Substitutions in a nanobody against a Spongiactinospora anti-sigma factor antagonist

The target was an anti-sigma factor antagonist from Spongiactinospora, possibly a single domain of it: MDDDTLTIATATRHGVLVVRPAGRLVWNTAGIWHSWLETLPQDRLDGPVLIDLAELAFLDATGVSCLINAHRHLRRPGAAVAFARPGARVTRWLQVTGLLALLPVFDTTEAALRSLLRPMVTP

The starting binder was this nanobody, numbered sequentially rather than by an antibody scheme: QVQLQESGGGLVQPGGSLRLSCAASGLTSSNNLMSWYRQAPGKERELVATTVNPGGATQYADSVKGRFTISRDNAKNTVSLQMNSLKPEDTAVYYCNLVIFRGDDADKYWGQGTQVTVSS

Backbone model:
């Protein structure tokens, strides 16, 4: 209960901005996520983004909203957004909500990067 | 105790519009997701649009983006789907879905569905 924390690490791989939240993305940590999105430099927003979920332990409804909004906010023509490596709990939430069908989620970083690095027409 | 009732389906010509509505009775949780799914004959049920409380985030299937709009009235626990520029491939039974988040678990509820037919 009192261990609700969220940290966000970033890296660049093959021109893809890799964002790795760690901990709990929930109602009382969502502000950390929103602040991070608001302060992301514009020169980091001109390419594809991978959100690596491997260290994300928990979501609540607010956390689900954060992921949906990040996908919409970060997506640009010619620069897709993908998610990778959800743990069992996060996968279960994405399945229960049906969002695996609406969000580009991959089991591995490699699959996500391959998808993001292809030239494509956004539907 | 929770029950979902869809309305607003019908027959419409291509290019036309319909508005679906779903009322949720017995809903007391503020941490939930309401969605519209559809199922065409011989196909799997597919998620069309979703909206999440709290926050109001929405997401759509690519096949309906720009044509369909999901909206929600939390005071009435009602979700609506405005469907514009309808195509024959939108023909399906449309189902309202509610997911209530309960810690590590979730409760799912389904309506009985409302038929939408897009035909000349």
């Amino acid at each position: 209960m009192d261990d609700d924390t969220l940290t966000i690490a970033t890296a660049t791989r093959h021109g893809v901005l890799v964002v790795r939240p760690a901990g709990r993305l929930v109602w009382n940590t969502a502000g950390i996520w929103h602040s991070w999105l608001e302060t992301l430099p514009q020169d980091r927003l001109d390419g594809p983004v991978l959100i690596d979920l491997a260290e994300l332990a928990f979501l609540d409804a607010t956390g689900v909203s954060c992921l949906i909004n990040a996908h919409r906010h970060l997506r640009r023509p010619g620069a897709a957004v993908a998610f990778a490596r959800p743990g069992a709990r996060v996968t279960r939430w994405l399945q229960v909500t049906g969002l695996l069908a609406l969000l580009p989620v991959f089991d591995t970083t490699e699959a996500a990067l391959r998808s993001l690095l292809r030239p494509m027409v956004t539907p | 105790q929770v029950q979902l009732q869809e309305s607003g389906g019908g027959l419409v010509q291509p290019g036309g519009s319909l508005r679906l509505s779903c009322a949720a009775s017995g809903l007391t949780s503020s941490n939930n997701l309401m969605s519209w799914y559809r199922q065409a004959p011989g196909k799997e049920r597919e998620l069309v649009a979703t909206t999440v409380n709290p926050g109001g985030a929405t997401q759509y299937a690519d096949s309906v983006k720009g044509r369909f709009t999901i909206s929600r009235d939390n005071a009435k626990n009602t979700v609506s789907l405005q469907m514009n520029s309808l195509k024959p491939e939108d023909t399906a039974v449309y189902y309202c879905n509610l997911v209530i988040f309960r810690g590590d678990d979730a409760d799912k509820y389904w309506g009985q569905g409302t038929q939408v037919t897009v035909s000349s």

Every structure and binding effect described here was inferred by computation, not observed.

Design 1. With V52A and D105T present, the binder's predicted hold on the target stayed about the same. In CDR2, V52 had rested against the target's A61 and V64, whereas alanine lay against S65. In CDR3, threonine gave up D105's salt bridge to the target's R92 and only grazed W93. Meanwhile the binder's N31 gained hydrogen bonds to the target's D60 and the backbone of A61, so losses and gains may have cancelled. The starting sequence remained the working design, the one to build on and compare against.

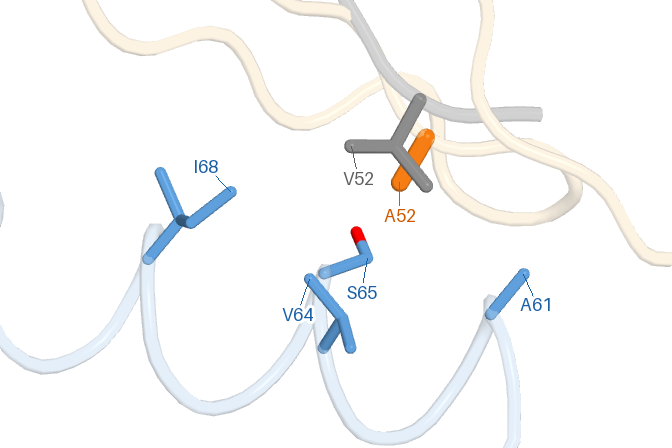
V52A near the target's A61, V64, S65 and I68, with the old side chain gray, the new one orange and target residues blue. In every panel, a dashed line is a polar contact in that particular model; the description keeps to bonds found in a majority of the models.

Design 2. After D104F and K108W, the predicted affinity was far lower. In CDR3, D104 had formed a salt bridge with the target's R89, and K108 had leaned on the target's V96. Two bulky aromatics may have been hard to accommodate there, but the variant could not be placed on the target with confidence, so its contacts were unknown and neither substitution could be blamed alone. Both were dropped.

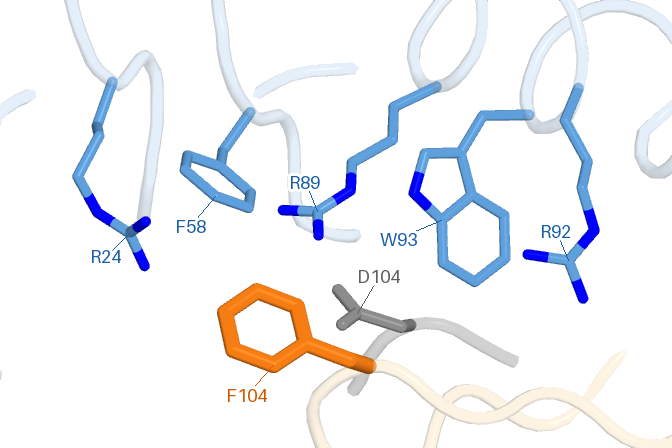
D104F, laid onto the earlier design's pose, with the target's R24, F58, R89, R92 and W93.

Design 3. When we put T50I and A106G into the binder, predicted affinity rose. T50 in CDR2 had hardly reached the target's L99 and L102, and isoleucine settled against both. In CDR3, glycine gave up most of A106's contact with the target's W93. Replacing a small polar side chain with a hydrophobic one beside two leucines seemed the likelier source of the gain, though the substitutions were not separated here. Both entered the working design.

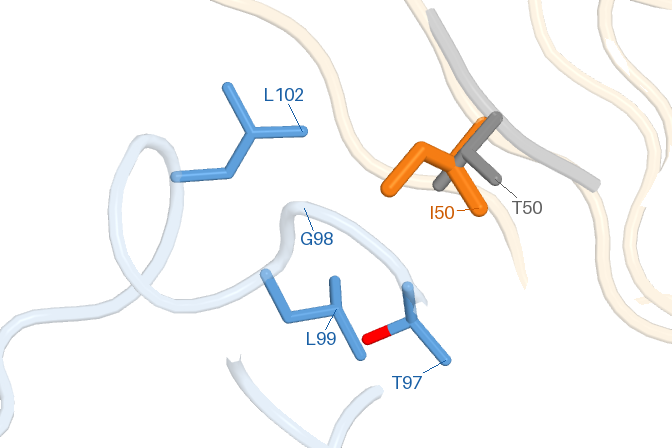
T50I with the target's T97, G98, L99 and L102.

Design 4. For D104Q, predicted binding was roughly steady. Aspartate had both lain against the target's R89 and paired with its charge, while neutral glutamine kept only the packing. That suggested the salt bridge contributed little, as is common when water competes for charged groups. The working design kept D104.

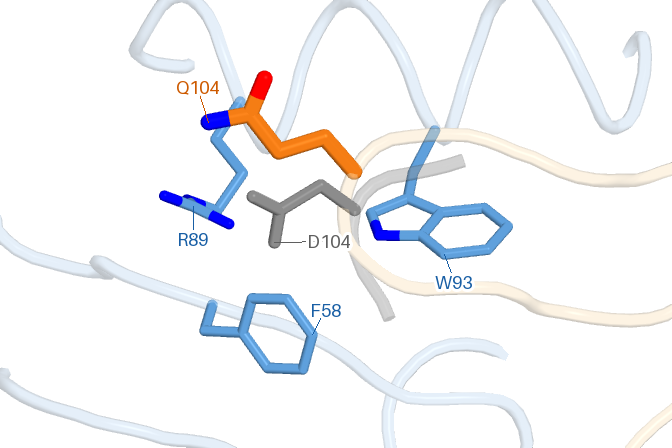
D104Q with the target's F58, R89 and W93.

Design 5. After F101Y, predicted binding was worse than that of the working design. F101 in CDR3 had nestled among the target's A61, V64, W93 and T97. Tyrosine kept A61 and W93 and touched D60, but lost V64 and T97. Its added hydroxyl probably suited this largely nonpolar patch poorly and shifted the ring. Phenylalanine stayed.

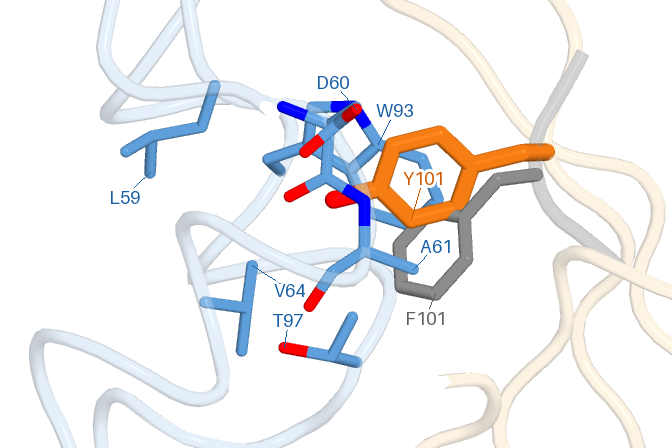
F101Y with the target's L59, D60, A61, V64, W93 and T97.

Design 6. Given L33A, the binder was expected to bind the target better. L33 in CDR1 had touched the target's T97, and alanine made no lasting contact at all. The gains came in CDR2, where V52 formed a backbone hydrogen bond to the target's S65 and P54 packed against A61, although I50 lost touch with L102. Trimming the leucine may have let the neighboring loop sit more comfortably. L33A joined the working design.

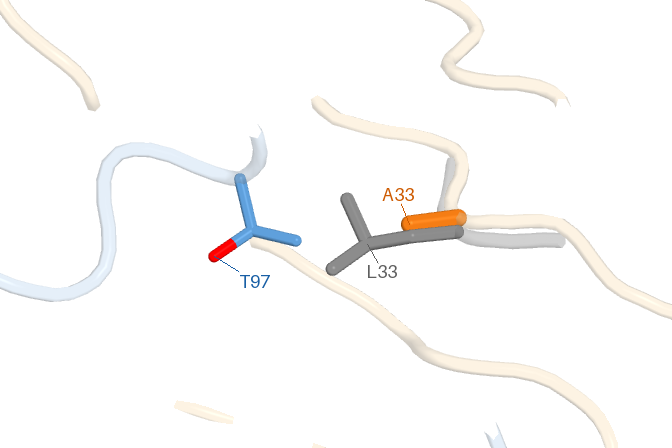
L33A with the target's T97.

Design 7. With A57Y present, the predicted hold on the target loosened greatly. A57 in CDR2 had sat against the target's helical residues S65 and I68, and tyrosine kept both and reached N69 as well. The binder's D104 also gained packing on R89, but its V52 lost both the contact with V64 and the backbone hydrogen bond to S65. The large ring probably pushed CDR2 out of its close fit along the helix. We kept alanine.

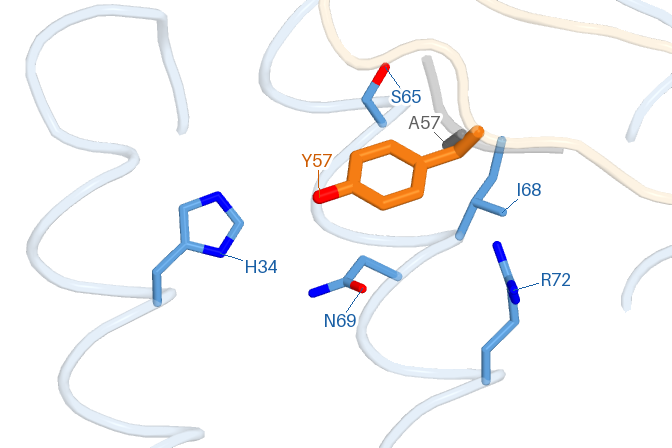
A57Y with the target's H34, S65, I68, N69 and R72.

Design 8. After I50M, the predicted affinity was about the same. Isoleucine had contacted the target's T97 and L99, and the longer, more flexible methionine kept L99 while trading T97 for I68. The binder's V52 lost its backbone hydrogen bond to S65, and its D104 gained packing against R92 and W93. Methionine seemed to offer an equivalent way of covering this hydrophobic surface, and I50 stayed.

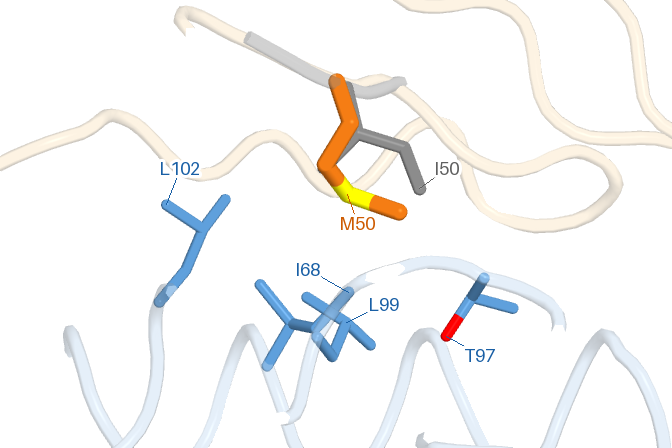
I50M with the target's I68, T97, L99 and L102.

Design 9. When we put F101N into the binder, predicted affinity fell sharply. Phenylalanine had rested on the target's W93, whereas the small, polar asparagine found no stable partner. In CDR2, V52 touched the target's S65 but lost its backbone hydrogen bond there, and P54 came off A61. A new hydrogen bond from the binder's K108 to the backbone of the target's V96 apparently did not compensate. Together with the tyrosine result, this suggested that position 101 needed a nonpolar side chain. F101 was retained.

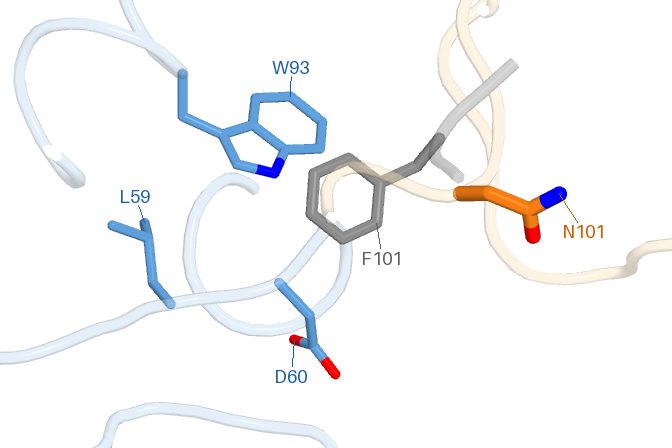
F101N with the target's L59, D60 and W93.

Design 10. For N31E, predicted binding was higher. N31 in CDR1 had lain against the target's A61, and glutamate did too, while bringing a negative charge close to the target's D60. That would ordinarily be unfavorable, and the local contacts did not explain the improvement. The binder's F101 did gain contact with the target's V64, so a small adjustment in the overall fit may have helped. N31E was carried into the working design.

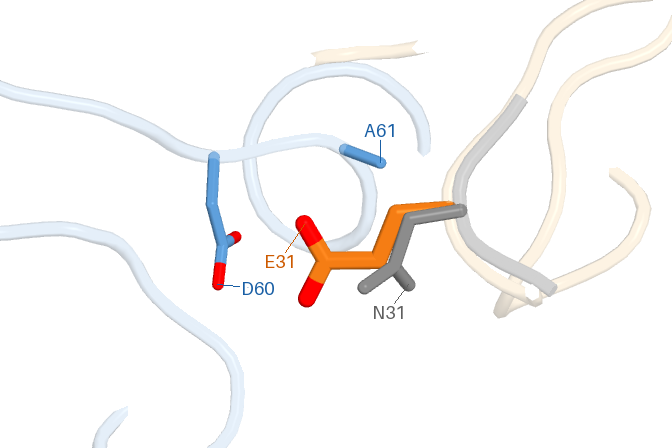
N31E with the target's D60 and A61.

Design 11. After E31M and I50T, predicted binding was far worse than that of the working design. Methionine at 31 kept the contact with the target's A61 and removed the like charge near D60. Threonine, the original residue at 50, still touched the target's L99 but lost T97. Reduced hydrophobic coverage at 50 would agree with design 3, but giving up glutamate could also have mattered, and the pair could not be disentangled. Neither was kept.

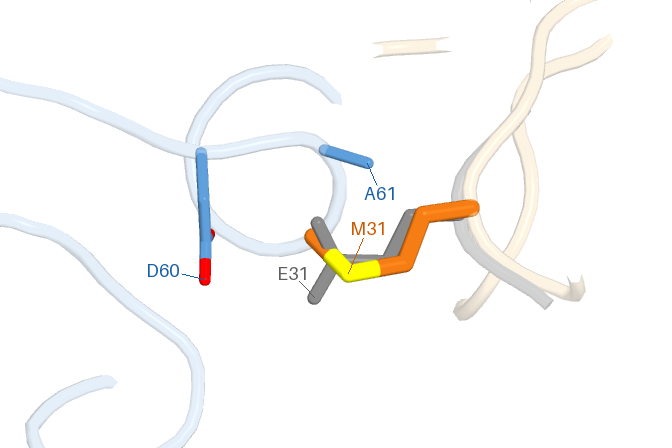
E31M with the target's D60 and A61.

Design 12. Given F101L, the binder was expected to bind about as well as before. Phenylalanine had spanned the target's D60, A61, V64, W93 and T97, and leucine held on to A61, W93 and T97, while the binder's V52 slipped off A61. Set beside tyrosine and asparagine, leucine suggested that nonpolar bulk mattered more here than an aromatic ring. With no clear gain, F101 stayed.

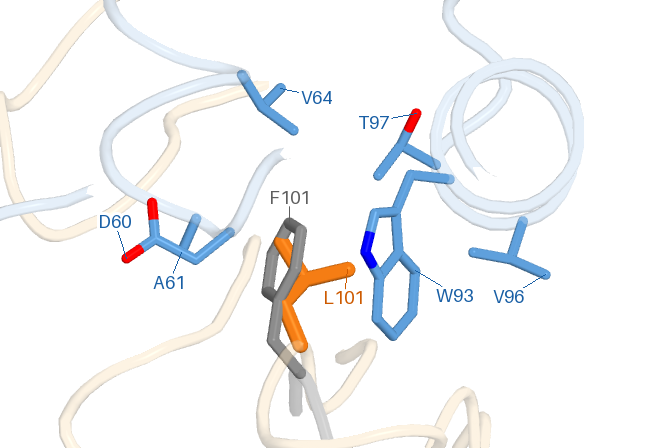
F101L with the target's D60, A61, V64, W93, V96 and T97.

Design 13. With I50L present, the predicted hold on the target loosened. Leucine touched the same target residues as isoleucine, T97 and L99, but the binder's V52 lost its backbone hydrogen bond to S65 and its F101 withdrew from D60 and V64. Methionine had lost that hydrogen bond without penalty, so its loss alone was an unlikely explanation. Perhaps leucine's differently placed branch disturbed the surrounding packing in a way that flexible methionine avoided. We kept isoleucine.

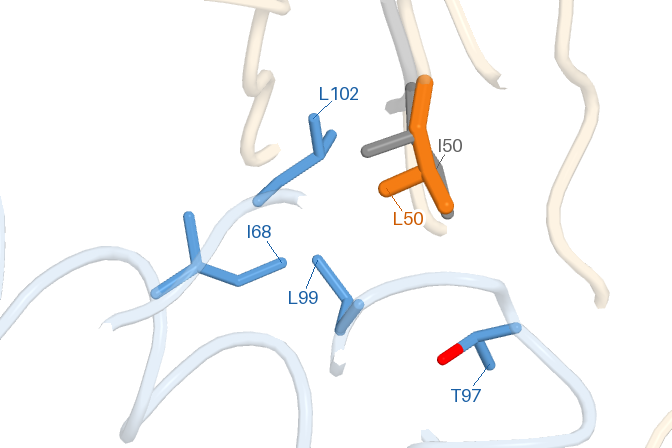
I50L with the target's I68, T97, L99 and L102.

Design 14. After G55V and G103I, the predicted affinity was essentially unchanged. G55 in CDR2 had only brushed the target's S65 and N69, and valine packed against T62 and S65. G103 in CDR3 had skimmed the target's R89 and W93, and isoleucine made a backbone hydrogen bond to R89. However, the binder's P54 lost its contact with A61 and its backbone hydrogen bond to S65. The new contacts seemed only to replace old ones, and both glycines remained.

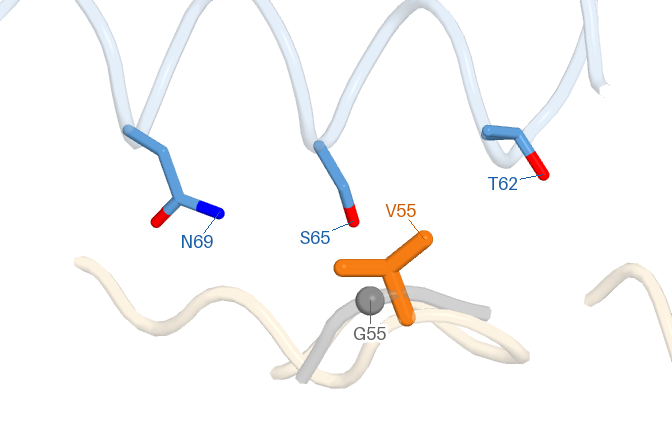
G55V with the target's T62, S65 and N69.

Design 15. When we put V52L into the binder, predicted affinity fell. Valine had packed against the target's A61 and V64 and made a backbone hydrogen bond to S65, and leucine kept only V64. The binder's E31 gained a hydrogen bond to the backbone of A61, but P54 lost A61, and F101 lost D60 and V64. Since alanine had been tolerated at 52, albeit alongside another substitution, leucine was probably too long for the space beside this helix. V52 stayed.

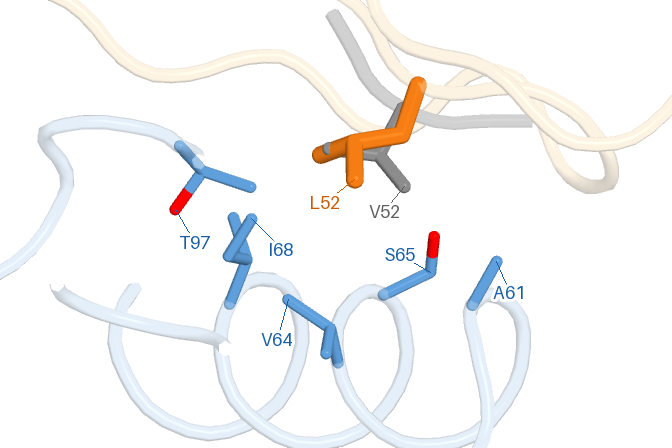
V52L with the target's A61, V64, S65, I68 and T97.

The best overall was design 10, which carried N31E, L33A, T50I and A106G. It was predicted to bind far better than the starting nanobody, and its interface was modelled with confidence.

Its sequence was: QVQLQESGGGLVQPGGSLRLSCAASGLTSSENAMSWYRQAPGKERELVAITVNPGGATQYADSVKGRFTISRDNAKNTVSLQMNSLKPEDTAVYYCNLVIFRGDDGDKYWGQGTQVTVSS

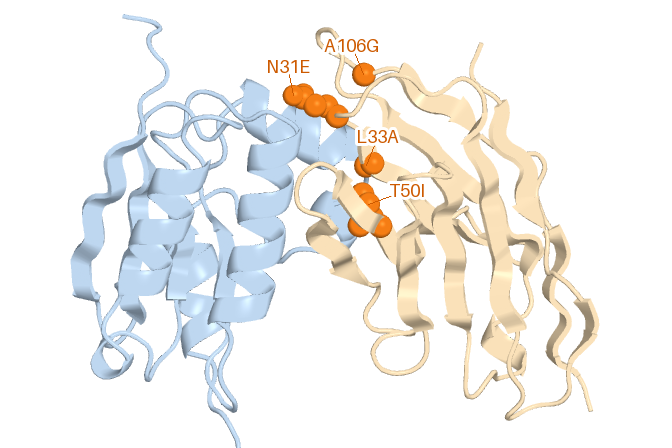
The whole final complex, with the target pale blue, the binder pale orange and side chains that differ from the start as orange spheres.

So what did this target want from a binder? The predictions favored well-fitted nonpolar side chains over a largely helical surface. Binder position 101 covered the target's A61, V64, W93 and T97, and did best as phenylalanine or leucine, while tyrosine and especially asparagine were disfavored. Position 50, against the target's L99, suited isoleucine or methionine, but not leucine and probably not threonine. The binder's L47 and Q59 covered the neighboring surface around the target's L102, and its V99 and K108 met V96, though none of these was varied alone.

Along the target's helix from A61 to I68, the predictions favored compact residues, with V52, P54 and A57 lying close and the backbone at 52 and 54 hydrogen bonding to S65. Leucine at 52 and tyrosine at 57 were to be avoided. In CDR1, alanine was preferred to leucine at 33, and glutamate to asparagine at 31, the latter for unclear reasons.

Charge pairing appeared secondary. The binder's D104 and D105 formed salt bridges with the target's R89 and R92, yet glutamine served about as well at 104, although aromatics at both 104 and 108 were strongly disfavored. Above all, the predictions favored side chains that filled the hydrophobic patches without displacing their neighbors.